# Mutating a helical minibinder against a DUF4145 protein

A lone phenylalanine stood among the aliphatic and charged side chains of the binding site on the target, a DUF4145 domain-containing protein from Gammaproteobacteria. Its partner was a 92-residue minibinder.

Target sequence: MNDIAYEQFINVEAEKLIEIFVGDVDQLVQILKAHLYTENFLEKIILATLIRGDKLIEKGNFSYHHKLLICESVDALPDTLVSSLRNLNKLRNKFAHQMDMQISEADVTKVGSPLGNEYTKLKKGKEGRVGYLYSTLLVTICSKLAKIAYHIEHENA

Starting binder sequence: SNFDIIDAGMAFVNYLLADKKKDDEFLADTLQDIVTELREIVDPDSEEEMEDIDFLQDVVDALRSGEFTKEDKKSNPREILRVITRLVTKNN

Predicted complex (target, then binder):
């Protein structure tokens, strides 16, 4: 039963992530949507871990940065993922100031390298394929956060 | 271990659905790596799990032989992910 529910959750979230990246979606659009996707799950974690997290979200008007700090403060996320999400937020902000920016391998590495061995494995076979590495990394970060949020919500219930 | 098979499957499906003129051999190698990891976790005596493995292996083989058409790339990717997800969740 729980395995069926988790499989259904993953299938639903996969469809959302596919919609973000399908076709010739601009790299700026990809990171803006990934940023929003991850922010929504940071909010779900806050709602699940704080007794009146609903009041915090409703009235606090917190930024992505603040939501990430709250999740970090309740020890909801691995430090490696927190670092990747912080760098995702920084890259999104950099992109907003440079409309004609092309994503470099260095940009992707800054976001992905905090994941350690997992990022090393993501890079394998993708030498010279920065666009593919970029979208793969964004999907991976989104998926990792969604899975953590699912487990937090179902362990606290 | 350190490799999340479901995340790899999502990334593969995203790449396949991007409908870019891609090297089918690279796609086949990517999916083959996923199949290799799955073979390490599935029950080799389970007919159902081995049928799912065989499905994924057939996709790899079709990509390498040039038999995986543009229509197949659009209609099969979600099923590929569902199969990967099923195998992982059943064996966790």
């Amino acid at each position: 039963m729980n395995d069926i529910a988790y499989e259904q959750f993953i299938n639903v979230e996969a469809e959302k992530l596919i919609e973000i990246f399908v076709g010739d979606v601009d790299q700026l659009v990809q990171i803006l949507k990934a940023h929003l996707y991850t922010e929504n799950f940071l909010e779900k974690i806050i709602l699940a871990t704080l007794i009146r997290g609903d009041k915090l979200i409703e009235k606090g008007n917190f930024s992505y940065h603040h939501k990430l700090l709250i999740c970090e403060s309740v020890d909801a996320l691995p430090d490696t993922l927190v670092s990747s999400l912080r760098n995702l937020n920084k890259l999104r902000n950099k992109f907003a100031h440079q409309m004609d920016m092309q994503i470099s391998e260095a940009d992707v590495t800054k976001v992905g390298s905090p994941l350690g061995n997992e990022y090393t494995k993501l890079k394998k076979g993708k030498e010279g394929r920065v666009g593919y590495l970029y979208s793969t990394l964004l999907v991976t970060i989104c998926s990792k956060l969604a899975k953590i949020a699912y487990h937090i919500e179902h362990e606290n219930a | 271990s350190n490799f999340d098979i479901i995340d790899a499957g999502m990334a593969f499906v995203n790449y396949l659905l991007a409908d870019k003129k891609k090297d089918d051999e690279f796609l086949a190698d990517t999916l083959q790596d996923i199949v290799t990891e799955l073979r390490e976790i599935v029950d080799p005596d389970s007919e159902e799990e081995m049928e799912d493995i065989d499905f994924l292996q057939d996709v790899v083989d079709a990509l390498r032989s040039g038999e995986f058409t543009k229509e197949d790339k659009k209609s099969n990717p979600r099923e590929i992910l569902r199969v990967i997800t099923r195998l992982v969740t059943k064996n966790n």

All structures and effects on binding described here were computed, and none was measured in a laboratory.

The binder's first helix supplied most of the starting interface, supported by helices 2 and 4. Each new design was made from, and compared with, the working design, meaning the best one up to that point.

## Val13 to Ile

Binder Val13, in helix 1, rested against target Ile18. The mutation to Ile likely disfavored complex formation and was not kept. No reliable pose emerged, so crowding by the extra methyl group was only a possible explanation.

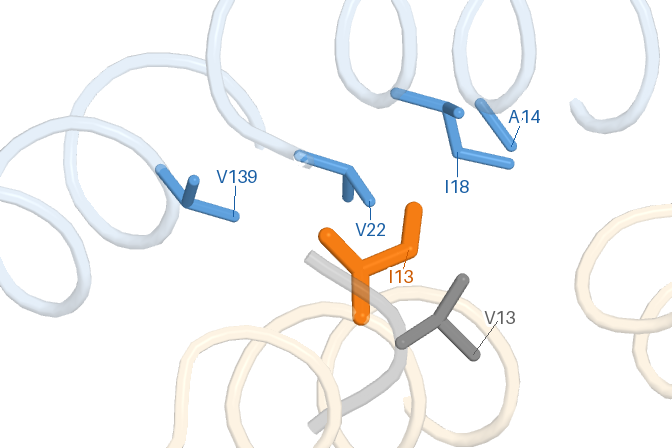
Binder Val13 to Ile near target Ala14, Ile18, Val22 and Val139, with the old side chain gray, the new one orange and target residues blue. Here and below, any dashes link polar atoms that lie close in one sampled model; the discussion ignores those that don't recur across predictions.

## Asn14 to Asp, Tyr15 to Phe and Lys20 to Tyr

Binder Asn14 lay against target Phe21 and Val139 and hydrogen-bonded to Ser135. Binder Tyr15 met target Tyr132, while the loop residue Lys20 grazed target Asp24. After the three mutations, the binder showed a predicted loss in affinity, and the starting design stayed in place. The variant could not be positioned with confidence. A charge beside nonpolar side chains may have been costly, but no mutation was isolated.

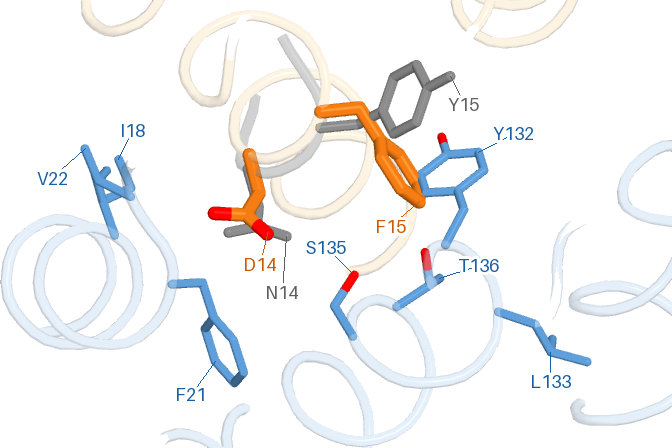
Binder Asn14 to Asp and Tyr15 to Phe, laid onto the earlier pose, near target Phe21, Tyr132 and Ser135.

## Asn14 to Val

Binder Asn14 held its polar amide beside target Phe21 and Val139, bonded to Ser135. With Val there, predicted binding was far better than that of the working design, and the mutation was carried forward.

Val14 gave up the hydrogen bond and nestled against target Ile18, Phe21 and Val139. The pose shifted, bringing binder Ile6 onto target Tyr6, Ile10 and Lys147, while binder Met10 and Ala11 left target Val139 and Thr136, respectively. The patch around Phe21 probably preferred a hydrocarbon, since burying an amide strips away water at a cost that a hydrogen bond may not repay.

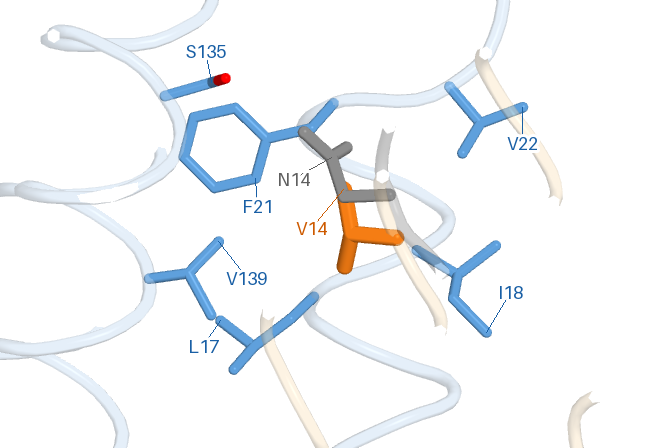
Binder Asn14 to Val among target Leu17, Ile18, Phe21 and Val139.

## Asp23 to Asn

Binder Asp23, in helix 2, formed a salt bridge with target Arg129. Carrying Asn, the binder made a modelled interaction that roughly matched the working design's, and Asp stayed. The amide hydrogen-bonded to target Arg129 and Tyr132, perhaps compensating for the lost ion pair.

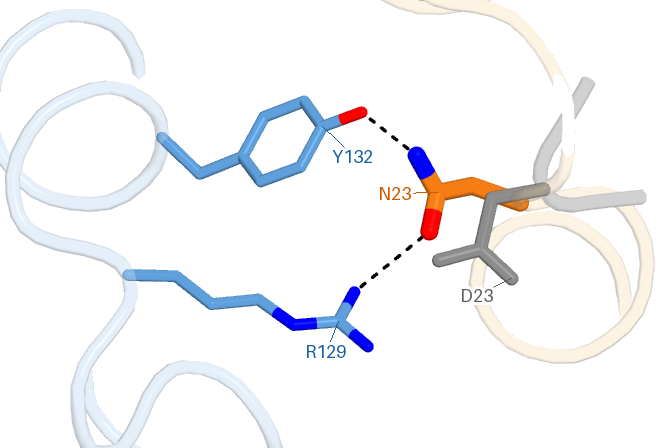
Binder Asp23 to Asn beside target Arg129 and Tyr132.

## Ile6 to Arg

Binder Ile6, in helix 1, touched target Tyr6, Ile10 and Lys147. The Arg variant was expected to bind far more weakly than the working design and was dropped. It yielded no dependable pose. A long cation plausibly suited neither the nonpolar contacts nor the nearby positive charge of Lys147.

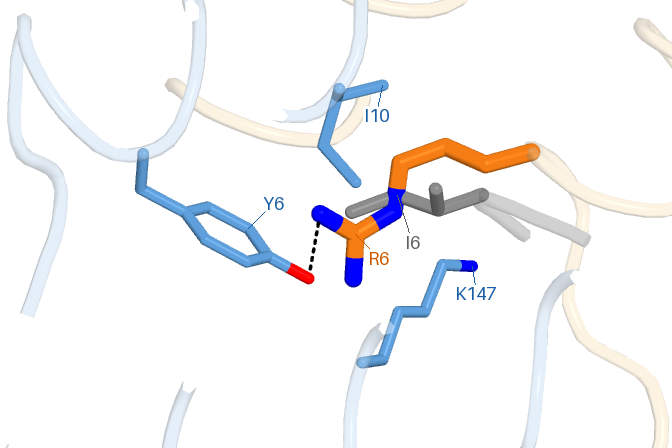
Binder Ile6 to Arg near target Tyr6, Ile10 and Lys147.

## Phe3 to Glu

Binder Phe3, early in helix 1, only brushed target Lys121. The mutation to Glu likely favored complex formation, and it entered the working design.

Glu3 hydrogen-bonded to target Tyr6 and engaged Lys147 through both a salt bridge and its own backbone. Binder Asp4 switched its salt bridge from target Lys147 to Lys144, and binder Ile6 lost contact with target Tyr6 and Lys147. An acid probably complemented this lysine-rich edge better than a scarcely used aromatic ring.

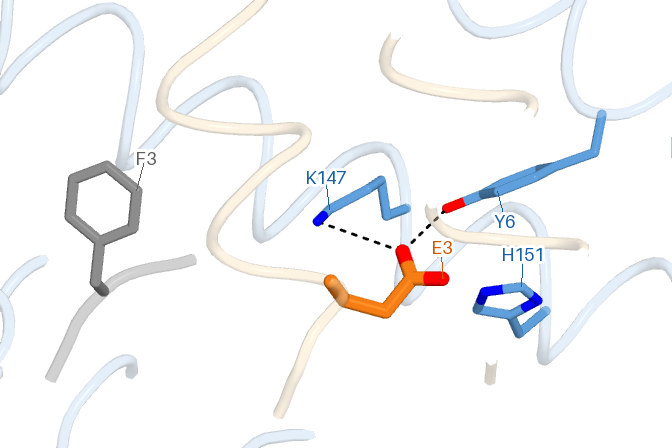
Binder Phe3 to Glu, with the old binder laid onto the new pose, near target Tyr6, Lys147 and His151.

## Arg82 to Leu

Binder Arg82, in helix 4, made glancing contact with target Glu7 and Asn11. After the mutation to Leu, computed affinity was about level with the working design, which retained Arg. Leucine leaned on Glu7, apparently exchanging one modest contact for another.

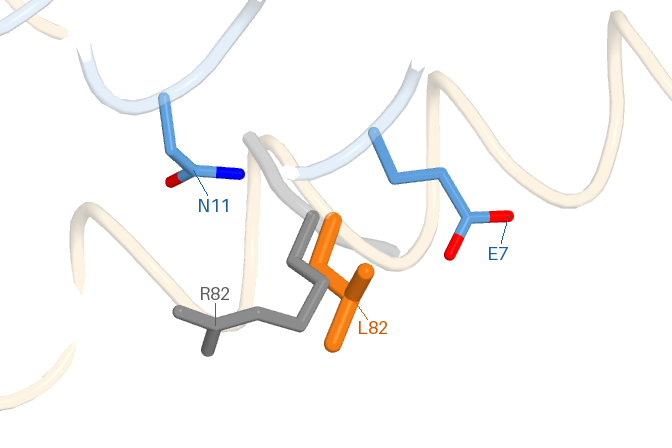
Binder Arg82 to Leu beside target Glu7 and Asn11.

## Pro77 to Tyr

Binder Pro77, in helix 4, had no lasting contact with the target. Modelled binding with Tyr was better than that of the working design, and the mutation was kept. The ring lay against target Glu15 and Ile18, and binder Ile6 regained target Tyr6. The larger side chain probably helped by covering surface that proline could not reach, next to the patch occupied by binder Val14.

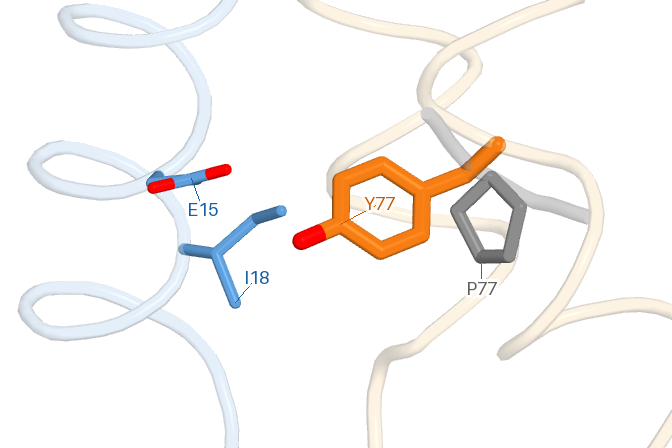
Binder Pro77 to Tyr beside target Glu15 and Ile18.

## Thr30 to Phe

Binder Thr30, in helix 2, did not consistently touch the target. With Phe in its place, the predicted interaction was about as strong as the working design's, and the mutation was not adopted. The ring likewise found no regular partner, which may explain the indifference.

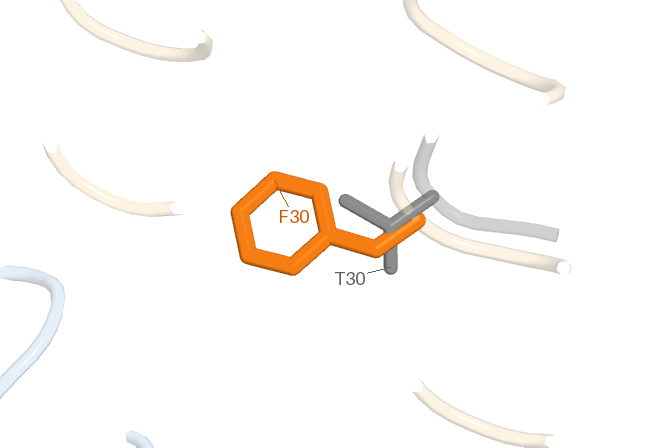
Binder Thr30 to Phe, with no target residue close enough to be drawn.

## Val14 to Asn, Leu81 to Gln and Arg86 to Val

Binder Val14 sat among target Leu17, Ile18, Phe21 and Val139. In binder helix 4, Leu81 met target Ile10 and Arg86 skimmed target Glu7. The triple variant presumably bound far more weakly than the working design and was discarded.

Asn14 kept only Val139, Gln81 made loose contacts around target Ile10, and Val86 rested on Glu7. New hydrogen bonds from binder Tyr77 and Thr89 did not offset the loss. The earlier single mutation at position 14 implicated the return to Asn, although the other two mutations may have contributed.

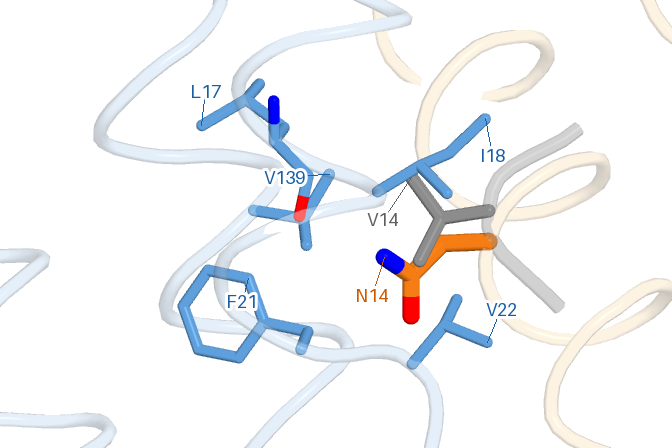
Binder Val14 to Asn among target Leu17, Ile18, Phe21 and Val139.

## Asp4 to Asn

Binder Asp4, in helix 1, paired with target Lys144 but also lay near the like-charged Glu118. The mutation to Asn likely left complex formation about unchanged, so Asp remained. Asn4 touched Glu118 and hydrogen-bonded to Lys144. Relief of repulsion may have balanced the loss of the salt bridge.

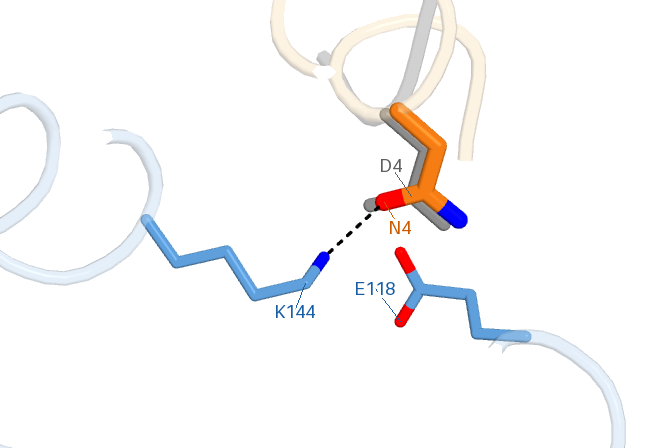
Binder Asp4 to Asn near target Glu118 and Lys144.

## Glu3 to Asp

Binder Glu3 hydrogen-bonded to target Tyr6 and held Lys147 by both charge and backbone. After shortening to Asp, the binder showed approximate parity in predicted affinity with the working design, which kept Glu. Of those contacts, only the backbone hydrogen bond survived. This suggested that a nearby negative charge, or simply the removal of Phe, mattered more than the exact side-chain bonds.

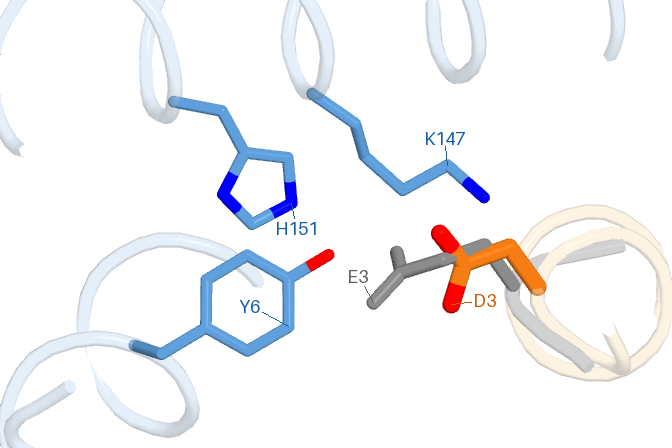
Binder Glu3 to Asp near target Tyr6, Lys147 and His151.

## Tyr15 to Ala, Asp19 to Ser and Thr30 to Phe

Binder Tyr15 lay along target Tyr132, Ser135 and Thr136, hydrogen-bonding to the backbone there. The binder's loop residue Asp19 grazed target Val22, and its Thr30 lacked a regular partner. Computed binding after these mutations was better than that of the working design, and all three were carried forward.

Ala15 still touched Tyr132, Ser19 brushed it, and Phe30 now reached Thr136. Binder Ala11 and Leu17 gained contact with target Thr136 and Val22, respectively, and binder Asp7 bonded to the backbone of target Lys144. Because Phe30 alone had made little difference, trimming Tyr15 may have opened room for it, though the individual contributions remained unresolved.

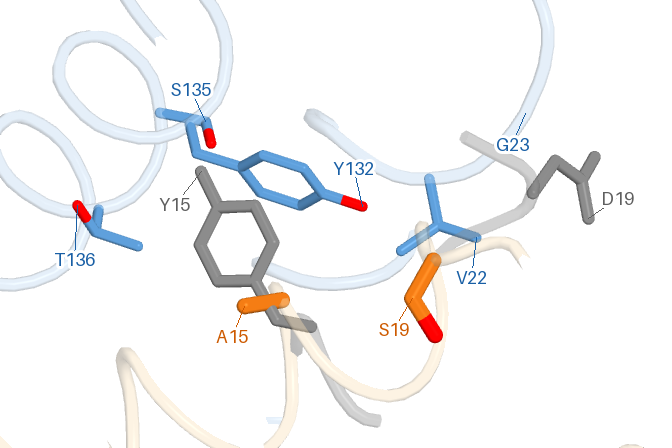
Binder Tyr15 to Ala and Asp19 to Ser near target Val22, Tyr132, Ser135 and Thr136.

## Lys20 to Ser

Binder Lys20, in the loop after helix 1, lightly touched target Tyr132. The Ser variant was expected to bind on par with the working design and was not retained. Serine made equally faint contact, consistent with a peripheral position.

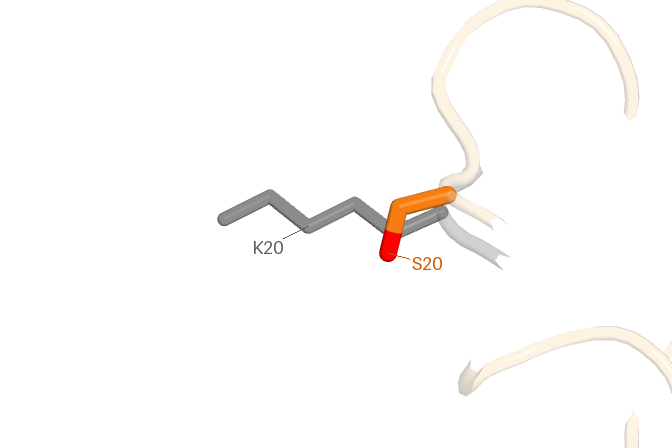
Binder Lys20 to Ser, with no target residue near enough to be shown.

## Met10 to Ile

Binder Met10, midway along helix 1, spanned target Ile10, Glu13, Ala14 and Ser143. The mutation to Ile likely had little effect on complex formation, and Met stayed. The branched side chain kept target Ile10 and Ala14 and traded the others for Val139, suggesting that either nonpolar shape could serve.

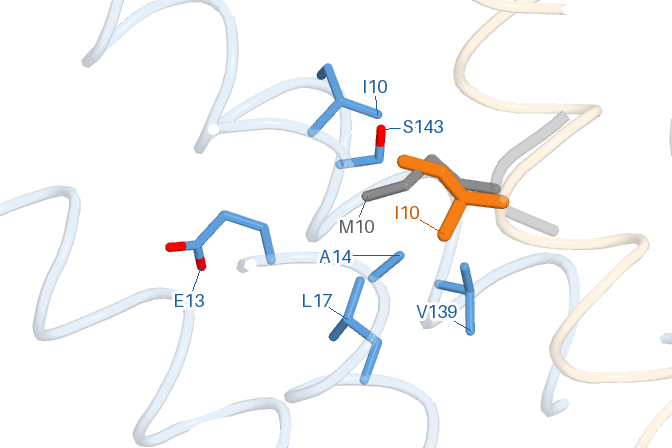
Binder Met10 to Ile among target Ile10, Glu13, Ala14, Val139 and Ser143.

## Asp4 to Tyr

Binder Asp4 abutted target Glu118 while forming its salt bridge with Lys144. After the mutation to Tyr, predicted affinity remained close to that of the working design, which was left unchanged. The ring only skimmed target Glu118, Lys121, Lys144 and Lys147. As with Asn, losing an attraction and a repulsion together may have evened out.

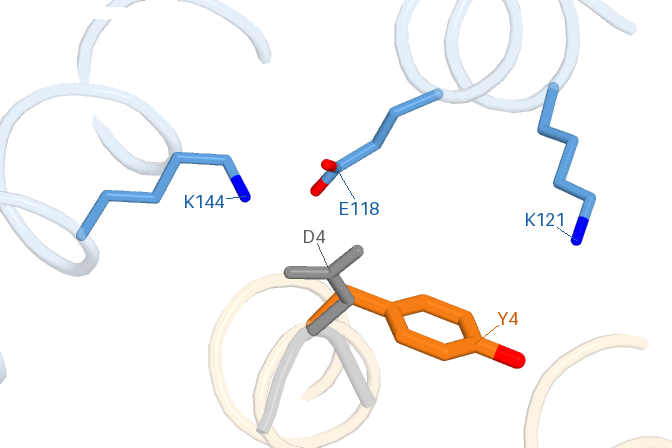
Binder Asp4 to Tyr near target Glu118, Lys121 and Lys144.

## The final design and the target's preferences

The best design overall combined Phe3 to Glu, Asn14 to Val, Tyr15 to Ala, Asp19 to Ser, Thr30 to Phe and Pro77 to Tyr. It was predicted to bind far better than the start, with a confidently modelled interface.

Final binder sequence: SNEDIIDAGMAFVVALLASKKKDDEFLADFLQDIVTELREIVDPDSEEEMEDIDFLQDVVDALRSGEFTKEDKKSNYREILRVITRLVTKNN

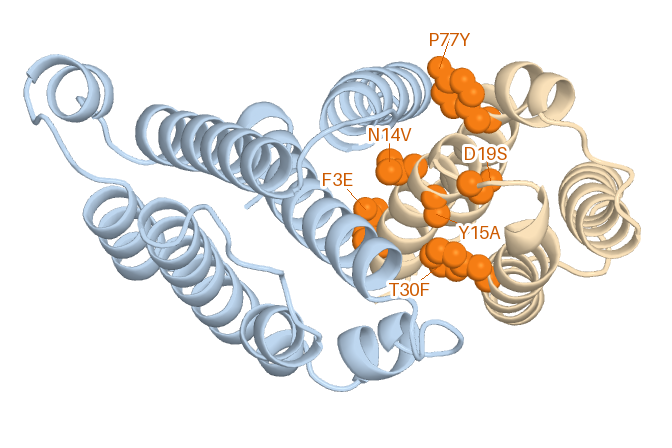
The whole final complex, with the target pale blue, the binder pale orange and side chains that differ from the start as orange spheres.

The predictions favored a nonpolar face on binder helix 1, above all Val14 against target Leu17, Ile18, Phe21 and Val139, supported by Ile at position 6 and Met or Ile at 10. Beside it, they favored binder Tyr77 over target Glu15 and Ile18, and the combination of small Ala15 and Ser19 with Phe30 near target Tyr132 and Thr136.

Acids suited the target's lysines. Either Glu or Asp served at binder position 3, and binder Asp7, Asp33 and Glu37 formed salt bridges whose importance went untested. Binder positions 4, 20, 23 and 82 tolerated the single mutations tried. The predictions argued against Arg at position 6, enlarging Val13 to Ile, and placing a polar side chain at position 14, opposite the target's phenylalanine.